Target, an SCP domain-containing protein from Cyanobacteriota: MISEFERSVFELINQERAENNLDPLRIDEQLVMAAEYHSESMANDDFFSHEGIDGSTPFERMMDQGYSYQAAGENIAAGFTTPESVVAAWMGSSGHRANILSDDFTEIGIGHQYNSNDIGQVNYFHYWTVNFGTPLS

Starting minibinder, 92 residues: MKESFTVELRRGDKSVVIFLDENKNLKVVYTEKGKKTEIPISDLLSKKELKEFNEYVKKHGGDFDPWLNPEPPLGEAFIELIKKNIKKKYLK

The two are predicted to dock like this:
Amino acid sequence: MISEFERSVFELINQERAENNLDPLRIDEQLVMAAEYHSESMANDDFFSHEGIDGSTPFERMMDQGYSYQAAGENIAAGFTTPESVVAAWMGSSGHRANILSDDFTEIGIGHQYNSNDIGQVNYFHYWTVNFGTPLS
Amino acid sequence: MKESFTVELRRGDKSVVIFLDENKNLKVVYTEKGKKTEIPISDLLSKKELKEFNEYVKKHGGDFDPWLNPEPPLGEAFIELIKKNIKKKYLK
């Protein structure tokens, strides 16, 4: 079960894909669990990286949830306060845009974490993760 | 405000990861049977494509991010070209 913010990101990404004549991505619960875990970790452990606090790659986190893939990708962002702003920012960046508009992927998972107590030297508060994949079979 | 991306393509025990390093430079790493090798971008472009890429980089000097201009061969089209040549040369 995904949050309202996560659902909005999903819908906005599929809207971008439809405008580019691409098939919609389907939500995969394993990708959602990996994405939500990473957003929660970035928020609670106060870091911003594809590498998890335990040294894991995005791809290892997806596999840890049971996701076997022939292609996978990750977009991350921090500091954007709305689904609309984060998707707009990703669409304005060629690498993130390439993942969103790739026909290498058929499935998607979204994670968002808000941390009102993110008081350190860097106060992002909102952490976003999108995991993309195409299952092995 | 921060953002980053990565992608991995796999075929059997072969894989290629595309990512940005801390200076926003595109990196490509090939793995086969657990052995990792960085692939220079020049190995993934024809001589003509490499010349066009290098000329673009020179034109846009201090802002070395060819993905800010999505027109061919740059931006997302450039990433798709890289992925096409990865599949052809390394993941067949």
């Amino acid at each position: 079960m995904i949050s309202e913010f996560e659902r909005s990101v999903f819908e906005l990404i599929n809207q971008e894909r439809a405008e580019n004549n691409l098939d919609p991505l389907r939500i995969d619960e394993q990708l959602v669990m990996a994405a939500e875990y990473h957003s929660e970790s970035m928020a609670n452990d106060d870091f911003f990286s594809h590498e998890g606090i335990d040294g894991s790659t995005p791809f290892e986190r997806m596999m840890d949830q049971g996701y076997s893939y022939q292609a996978a990708g990750e977009n991350i962002a921090a500091g954007f306060t709305t689904p609309e702003s984060v998707v707009a920012a990703w669409m304005g960046s060629s690498g993130h845009r390439a993942n969103i508009l790739s026909d290498d992927f058929t499935e998607i998972g979204i994670g968002h974490q808000y941390n009102s107590n993110d008081i350190g030297q860097v106060n992002y508060f909102h952490y976003w993760t999108v995991n993309f994949g195409t299952p092995l079979s | 405000m921060k953002e980053s991306f990565t992608v991995e393509l796999r075929r059997g025990d072969k894989s290629v990861v595309i990512f940005l390093d801390e200076n926003k430079n595109l990196k490509v790493v090939y793995t086969e049977k657990g052995k990792k090798t960085e692939i220079p971008i020049s190995d993934l472009l024809s001589k003509k494509e490499l010349k066009e890429f290098n000329e673009y980089v020179k034109k846009h000097g201090g802002d070395f991010d060819p993905w800010l201009n999505p027109e061919p061969p740059l931006g997302e089209a450039f990433i798709e070209l890289i992925k096409k040549n990865i599949k052809k040369k390394y993941l067949k």

The binder's first strand pairs, backbone to backbone, with the target strand spanning Gln70 to Ala78. Its second helix lies against the target's Ser94, Arg97 and Ala98 and reaches the loop carrying Asp104. All structures and outcomes here are computed, and none comes from measurement.

## Trial 1: position 7

What does binder Val7 to Lys do in the first strand? It is predicted to be neutral, so the starting design remains the current lead. Lysine keeps valine's contact with target Phe105 and adds a hydrogen bond to Ser102 and a salt bridge to Asp104. The cost of partly burying a charge may offset these gains.

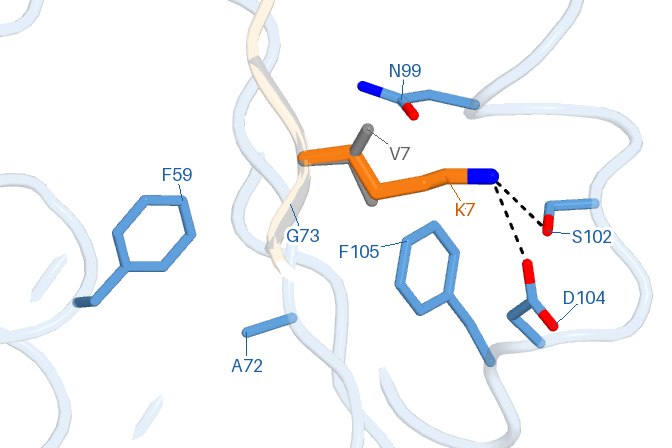
Val7 (gray) to Lys (orange), with target residues including Ser102, Asp104 and Phe105 in blue. The close-ups each come from a single predicted structure, whose polar contacts are dashed; the discussion ignores those that don't recur across predictions.

## Trial 2: position 1

Does Met1 to Gln matter at the binder's tip? Computed binding goes up, and this becomes the current lead. Both residues rest against target Gly79 and Phe80, so local contacts do not explain the gain. Elsewhere, binder Tyr56 gains a hydrogen bond to target Ser94.

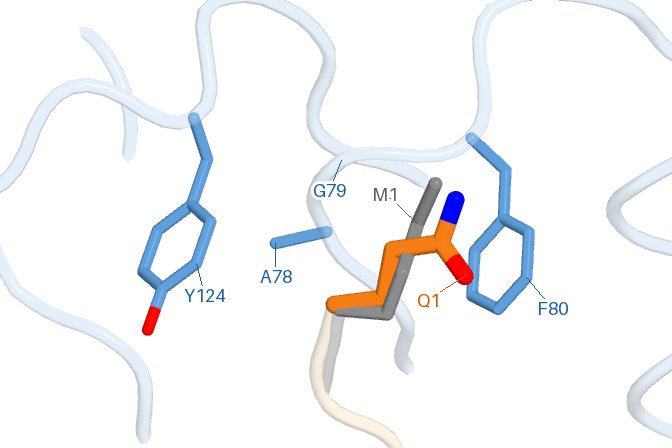
Met1 to Gln beside target Gly79 and Phe80.

## Trial 3: position 6

What follows from binder Thr6 to Asp, midway along the strand? The modelled interaction gets weaker, and threonine stays. Backbone pairing and contact with target His50 and Phe59 persist, but the new carboxylate sits near target Glu74, which probably repels it.

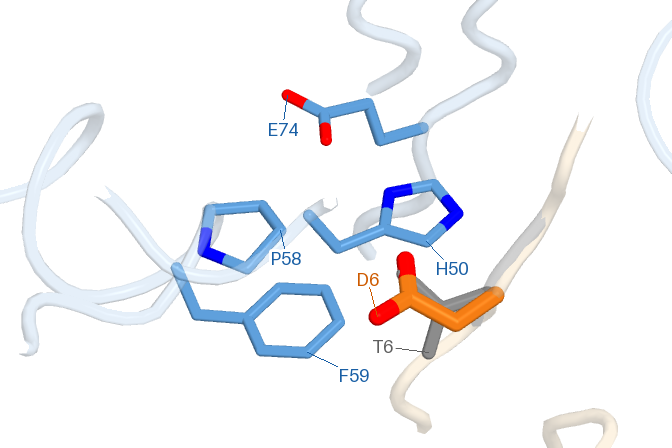
Thr6 to Asp near target His50, Phe59 and Glu74.

## Trial 4: positions 5 and 83

How does the binder fare with Phe5 to His in the strand and Lys83 to Asn in the second helix? Computed binding drops sharply, and neither is kept. Histidine still meets target Gly95 and His96, though it is more polar. Asparagine loses lysine's hydrogen bond to target Ser102 and salt bridge to Asp104. Either replacement could be responsible.

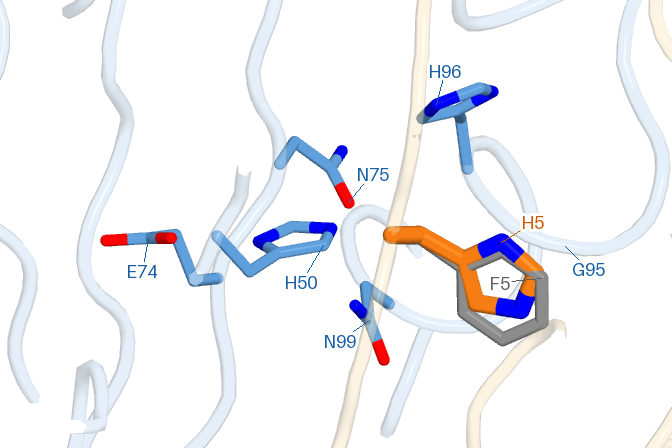
Phe5 to His beside target Gly95 and His96.

## Trial 5: position 75

What about Gly75 to His in the binder's second helix? It is predicted to be strongly deleterious and is dropped. Both residues only graze target Ser94, but other contacts vanish, including binder Tyr56's bond to that serine and binder Pro72's contact with target Gly92. The added bulk may shift the helix.

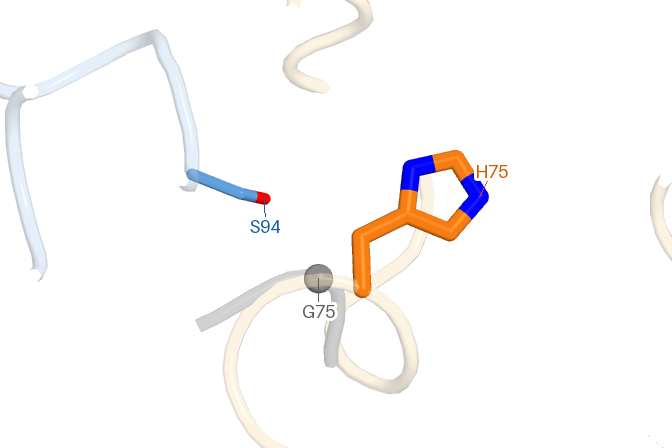
Gly75 to His near target Ser94.

## Trial 6: position 6

How does binder Thr6 to Lys compare? Computed binding holds about level, and the current lead stands. Lysine keeps the backbone bonds and contact with target His50 but leaves Phe59. It forms no salt bridge with target Glu74, despite the complementary charge.

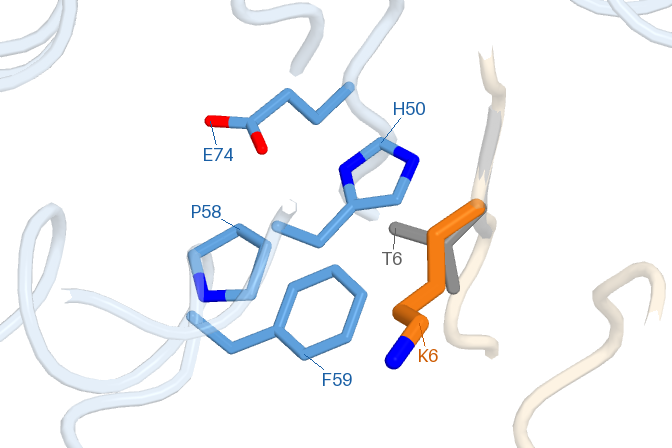
Thr6 to Lys near target His50, Phe59 and Glu74.

## Trial 7: position 73

What does Pro73 to Asp do near the start of the binder's second helix? It is predicted to stabilize the complex and joins the current lead. Either residue only brushes target Arg97, while binder Pro72 gains contact with target Ser93. Aspartate may suit the helix's amino end and the nearby positive charge, although no salt bridge appears.

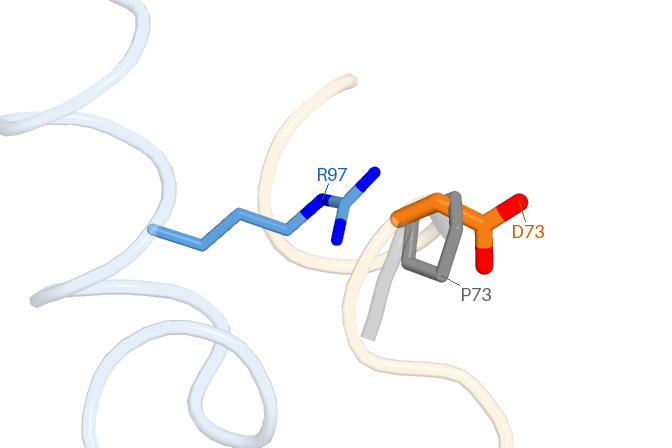
Pro73 to Asp near target Arg97.

## Trial 8: positions 6 and 72

What happens when binder Thr6 to Leu accompanies Pro72 to Asp? The modelled interaction gets much weaker, so both are discarded. Leucine adds contact with target Pro58, and aspartate trades target Ser93 for Arg97. Losing strand-friendly threonine or the rigid proline that opens the second helix could matter, but the effects cannot be separated.

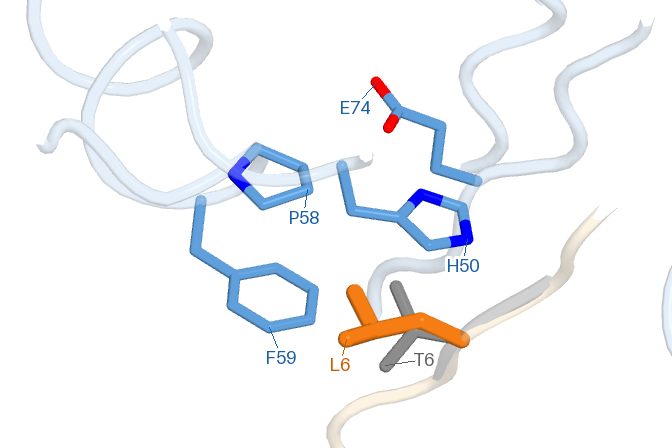
Thr6 to Leu near target His50, Pro58 and Phe59.

## Trial 9: position 71

How does Glu71 to Pro play out in a binder loop? Computed binding goes down, and glutamate stays. Neither residue does more than skim target Ser94. Proline may reshape the loop, since binder Trp67 gains backbone bonds to target Ser94 and Gly95 while binder Asp65 loses hold of target Ser93.

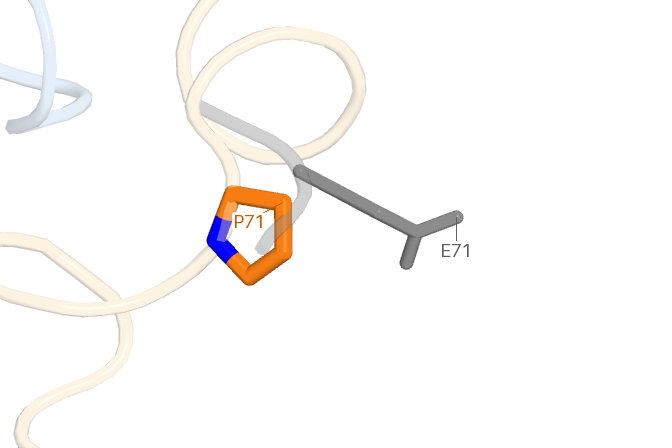
Glu71 to Pro, with no target residue near enough to show.

## Trial 10: positions 10 and 56

What comes of binder Arg10 to Glu in the strand plus Tyr56 to Gln in the first helix? The pair is predicted to destabilize the complex greatly and is dropped. Glutamate keeps the contacts with target Tyr69 and Gln70, but the shorter glutamine loses tyrosine's bond to target Ser94. Binder Asp65 also releases target Ser93 and its bond to Ser94. Neither replacement can be blamed alone.

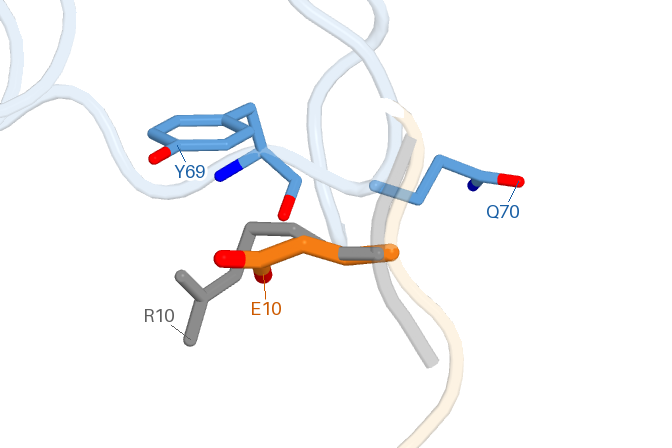
Arg10 to Glu beside target Tyr69 and Gln70.

## Trial 11: position 4

Does Ser4 to Arg in the binder strand make a difference? The modelled interaction is about unchanged, so serine stays. Arginine gives up the hydrogen bonds to target His50 yet still lies against Phe48, His50 and Ile76. The preserved backbone pairing with Ile76 may matter more.

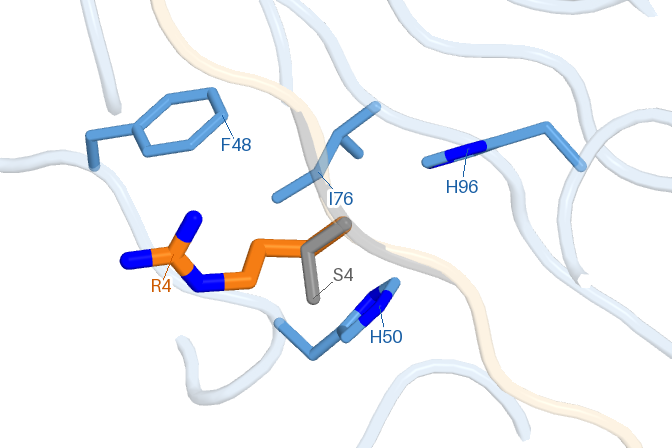
Ser4 to Arg among target Phe48, His50 and Ile76.

## Trial 12: position 56

What is the effect of binder Tyr56 to Ile? It is predicted to be deleterious and is not kept. Isoleucine has no hydroxyl to bond with target Ser94, and binder Asp65 again loses target Ser93. Tyrosine may both engage the target and support the binder's loop.

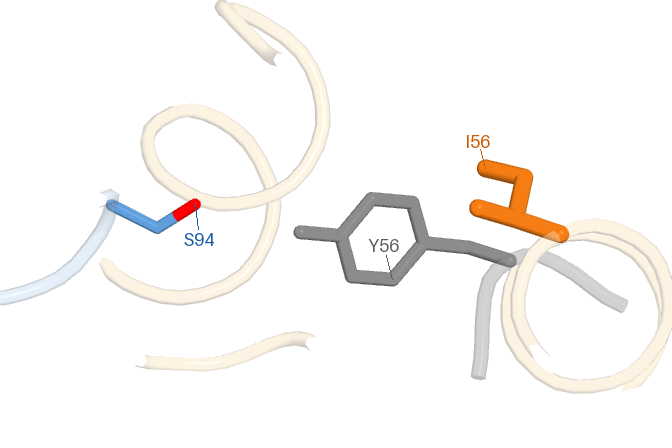
Tyr56 to Ile near target Ser94.

## Trial 13: position 8

What does reversing a strand charge with binder Glu8 to Lys do? Computed binding hardly moves, leaving the current lead in place. Both residues touch target Phe59, hydrogen-bond to Tyr69 and pair with Ala72, suggesting that the sign of the charge matters little here.

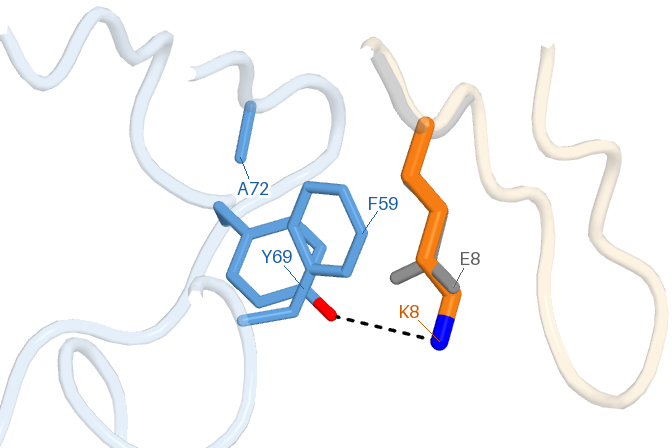
Glu8 to Lys near target Phe59, Tyr69 and Ala72.

## Trial 14: position 9

And binder Leu9 to Lys, next along the strand? The modelled interaction weakens, so leucine remains. Lysine makes a salt bridge with target Asp104, which leucine only touches, but binder Lys87 loses its own bridge there. The binder may simply be exchanging bridges while sacrificing a hydrophobic side chain.

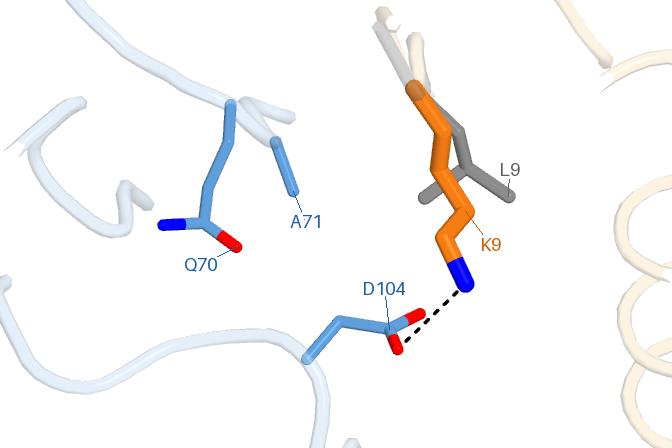
Leu9 to Lys near target Ala71 and Asp104.

## Trial 15: positions 5 and 10

How do binder Phe5 to Tyr and Arg10 to Tyr fare together? Computed binding falls, and both are set aside. Position 5 still meets target Gly95 and His96, and position 10 still meets target Tyr69 and Gln70. The contacts do not explain the loss.

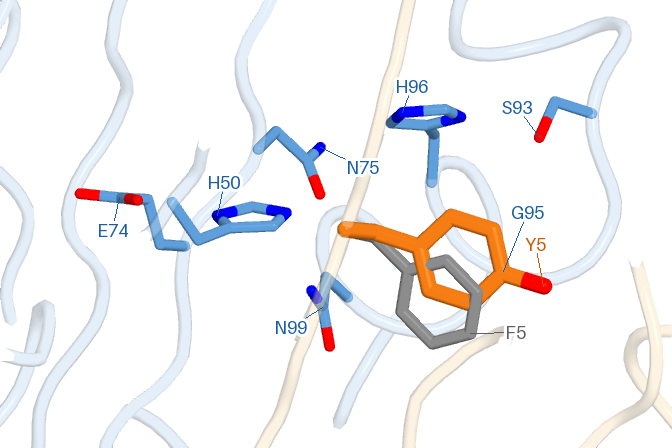
Phe5 to Tyr near target Gly95, His96 and Asn99.

## Trial 16: positions 1 and 3

What results from binder Gln1 to Met with Glu3 to Leu? The pair is predicted to be beneficial and gives the new current lead. The restored methionine keeps contact with target Gly79 and Phe80. Leucine retains target Ala77 and His96 and also reaches Phe80 and Ala89, while binder Trp67 settles against target Phe80. Better coverage of this hydrophobic patch is a plausible cause, though leucine is not tested alone.

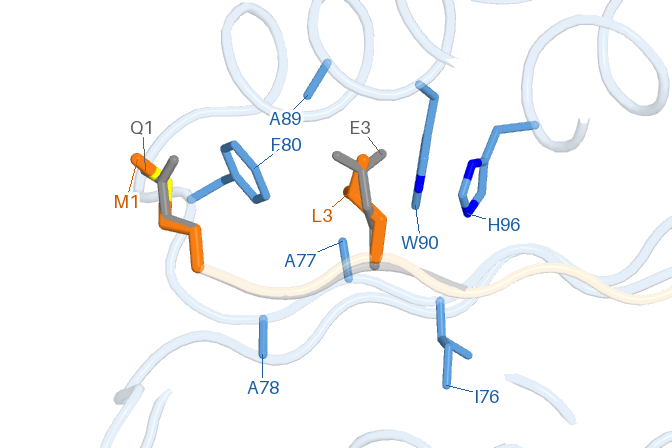
Glu3 to Leu and Gln1 to Met, with target Ala77, Phe80, Ala89 and His96.

## Trial 17: position 72

What does Pro72 to Phe do at the start of the binder's second helix? It is predicted to be neutral, and proline stays. Phenylalanine keeps the contacts with target Gly92, Ser93 and Ser94 and adds Arg97. Binder Tyr56 loses its bond to target Ser94, perhaps cancelling any gain.

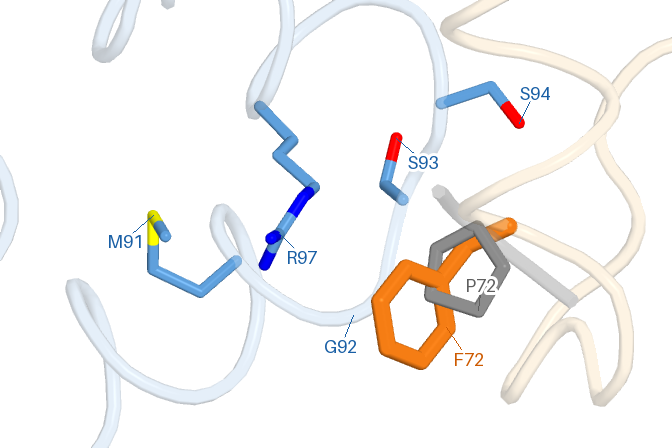
Pro72 to Phe near target Gly92, Ser93 and Arg97.

## Trial 18: positions 2 and 5

What happens with binder Lys2 to Phe and Phe5 to Ser? These strand replacements are predicted to destabilize the complex and are not kept. Position 2 still lies against target Phe48 and Tyr124, while the small serine loses target Gly95. Removing the ring may leave a gap, but either replacement could contribute.

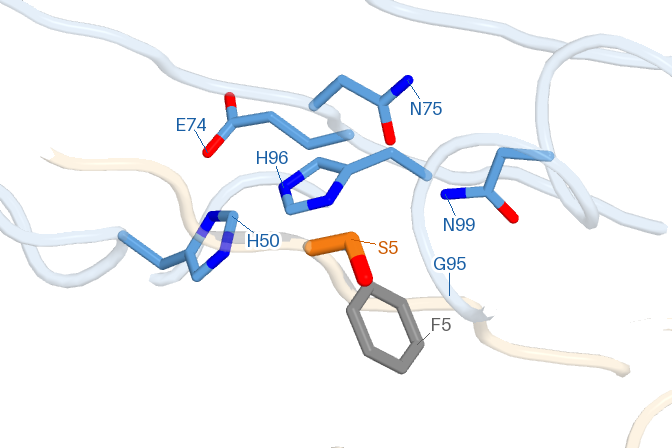
Phe5 to Ser near target Gly95 and His96.

## What this target wants

The best design comes from trial 16: MKLSFTVELRRGDKSVVIFLDENKNLKVVYTEKGKKTEIPISDLLSKKELKEFNEYVKKHGGDFDPWLNPEPDLGEAFIELIKKNIKKKYLK

It differs from the start by Glu3 to Leu and Pro73 to Asp. Its modelled interaction is much stronger, and its interface is predicted with confidence.

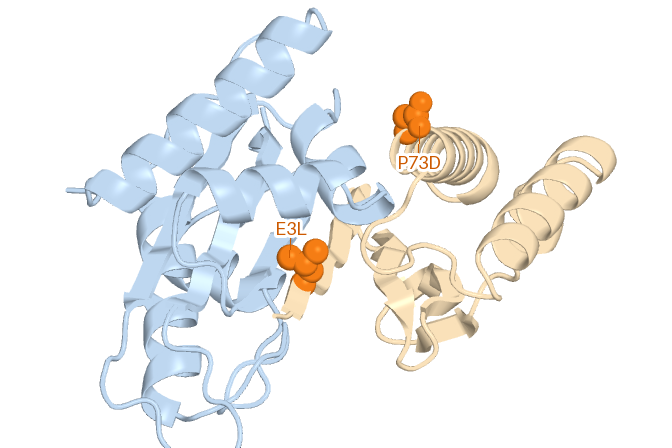
The final complex, with the target pale blue, the binder pale orange and the changed side chains, Leu3 and Asp73, as orange spheres.

The predictions favor a binder strand whose backbone pairs with the target through positions 2, 4, 6, 8 and 10. They favor hydrophobic residues between these, with Leu3 toward target Phe80 and Ala89, Leu9, and probably Phe5, although positions 3 and 5 change only in paired replacements. Positions 4, 6, 7 and 8 each tolerate a long, positive side chain without predicted gain.

Beyond the strand, the predictions favor Tyr56 and the Asp65 loop against target Ser93 and Ser94, an acidic residue at 73 near target Arg97, and tiny Gly75. The best design also retains salt bridges from binder Glu76 to target Arg97 and from binder Lys83 and Lys87 to target Asp104. The predictions argue against an acid at binder position 6, lysine at 9, isoleucine at 56, proline at 71 and a bulky histidine at 75.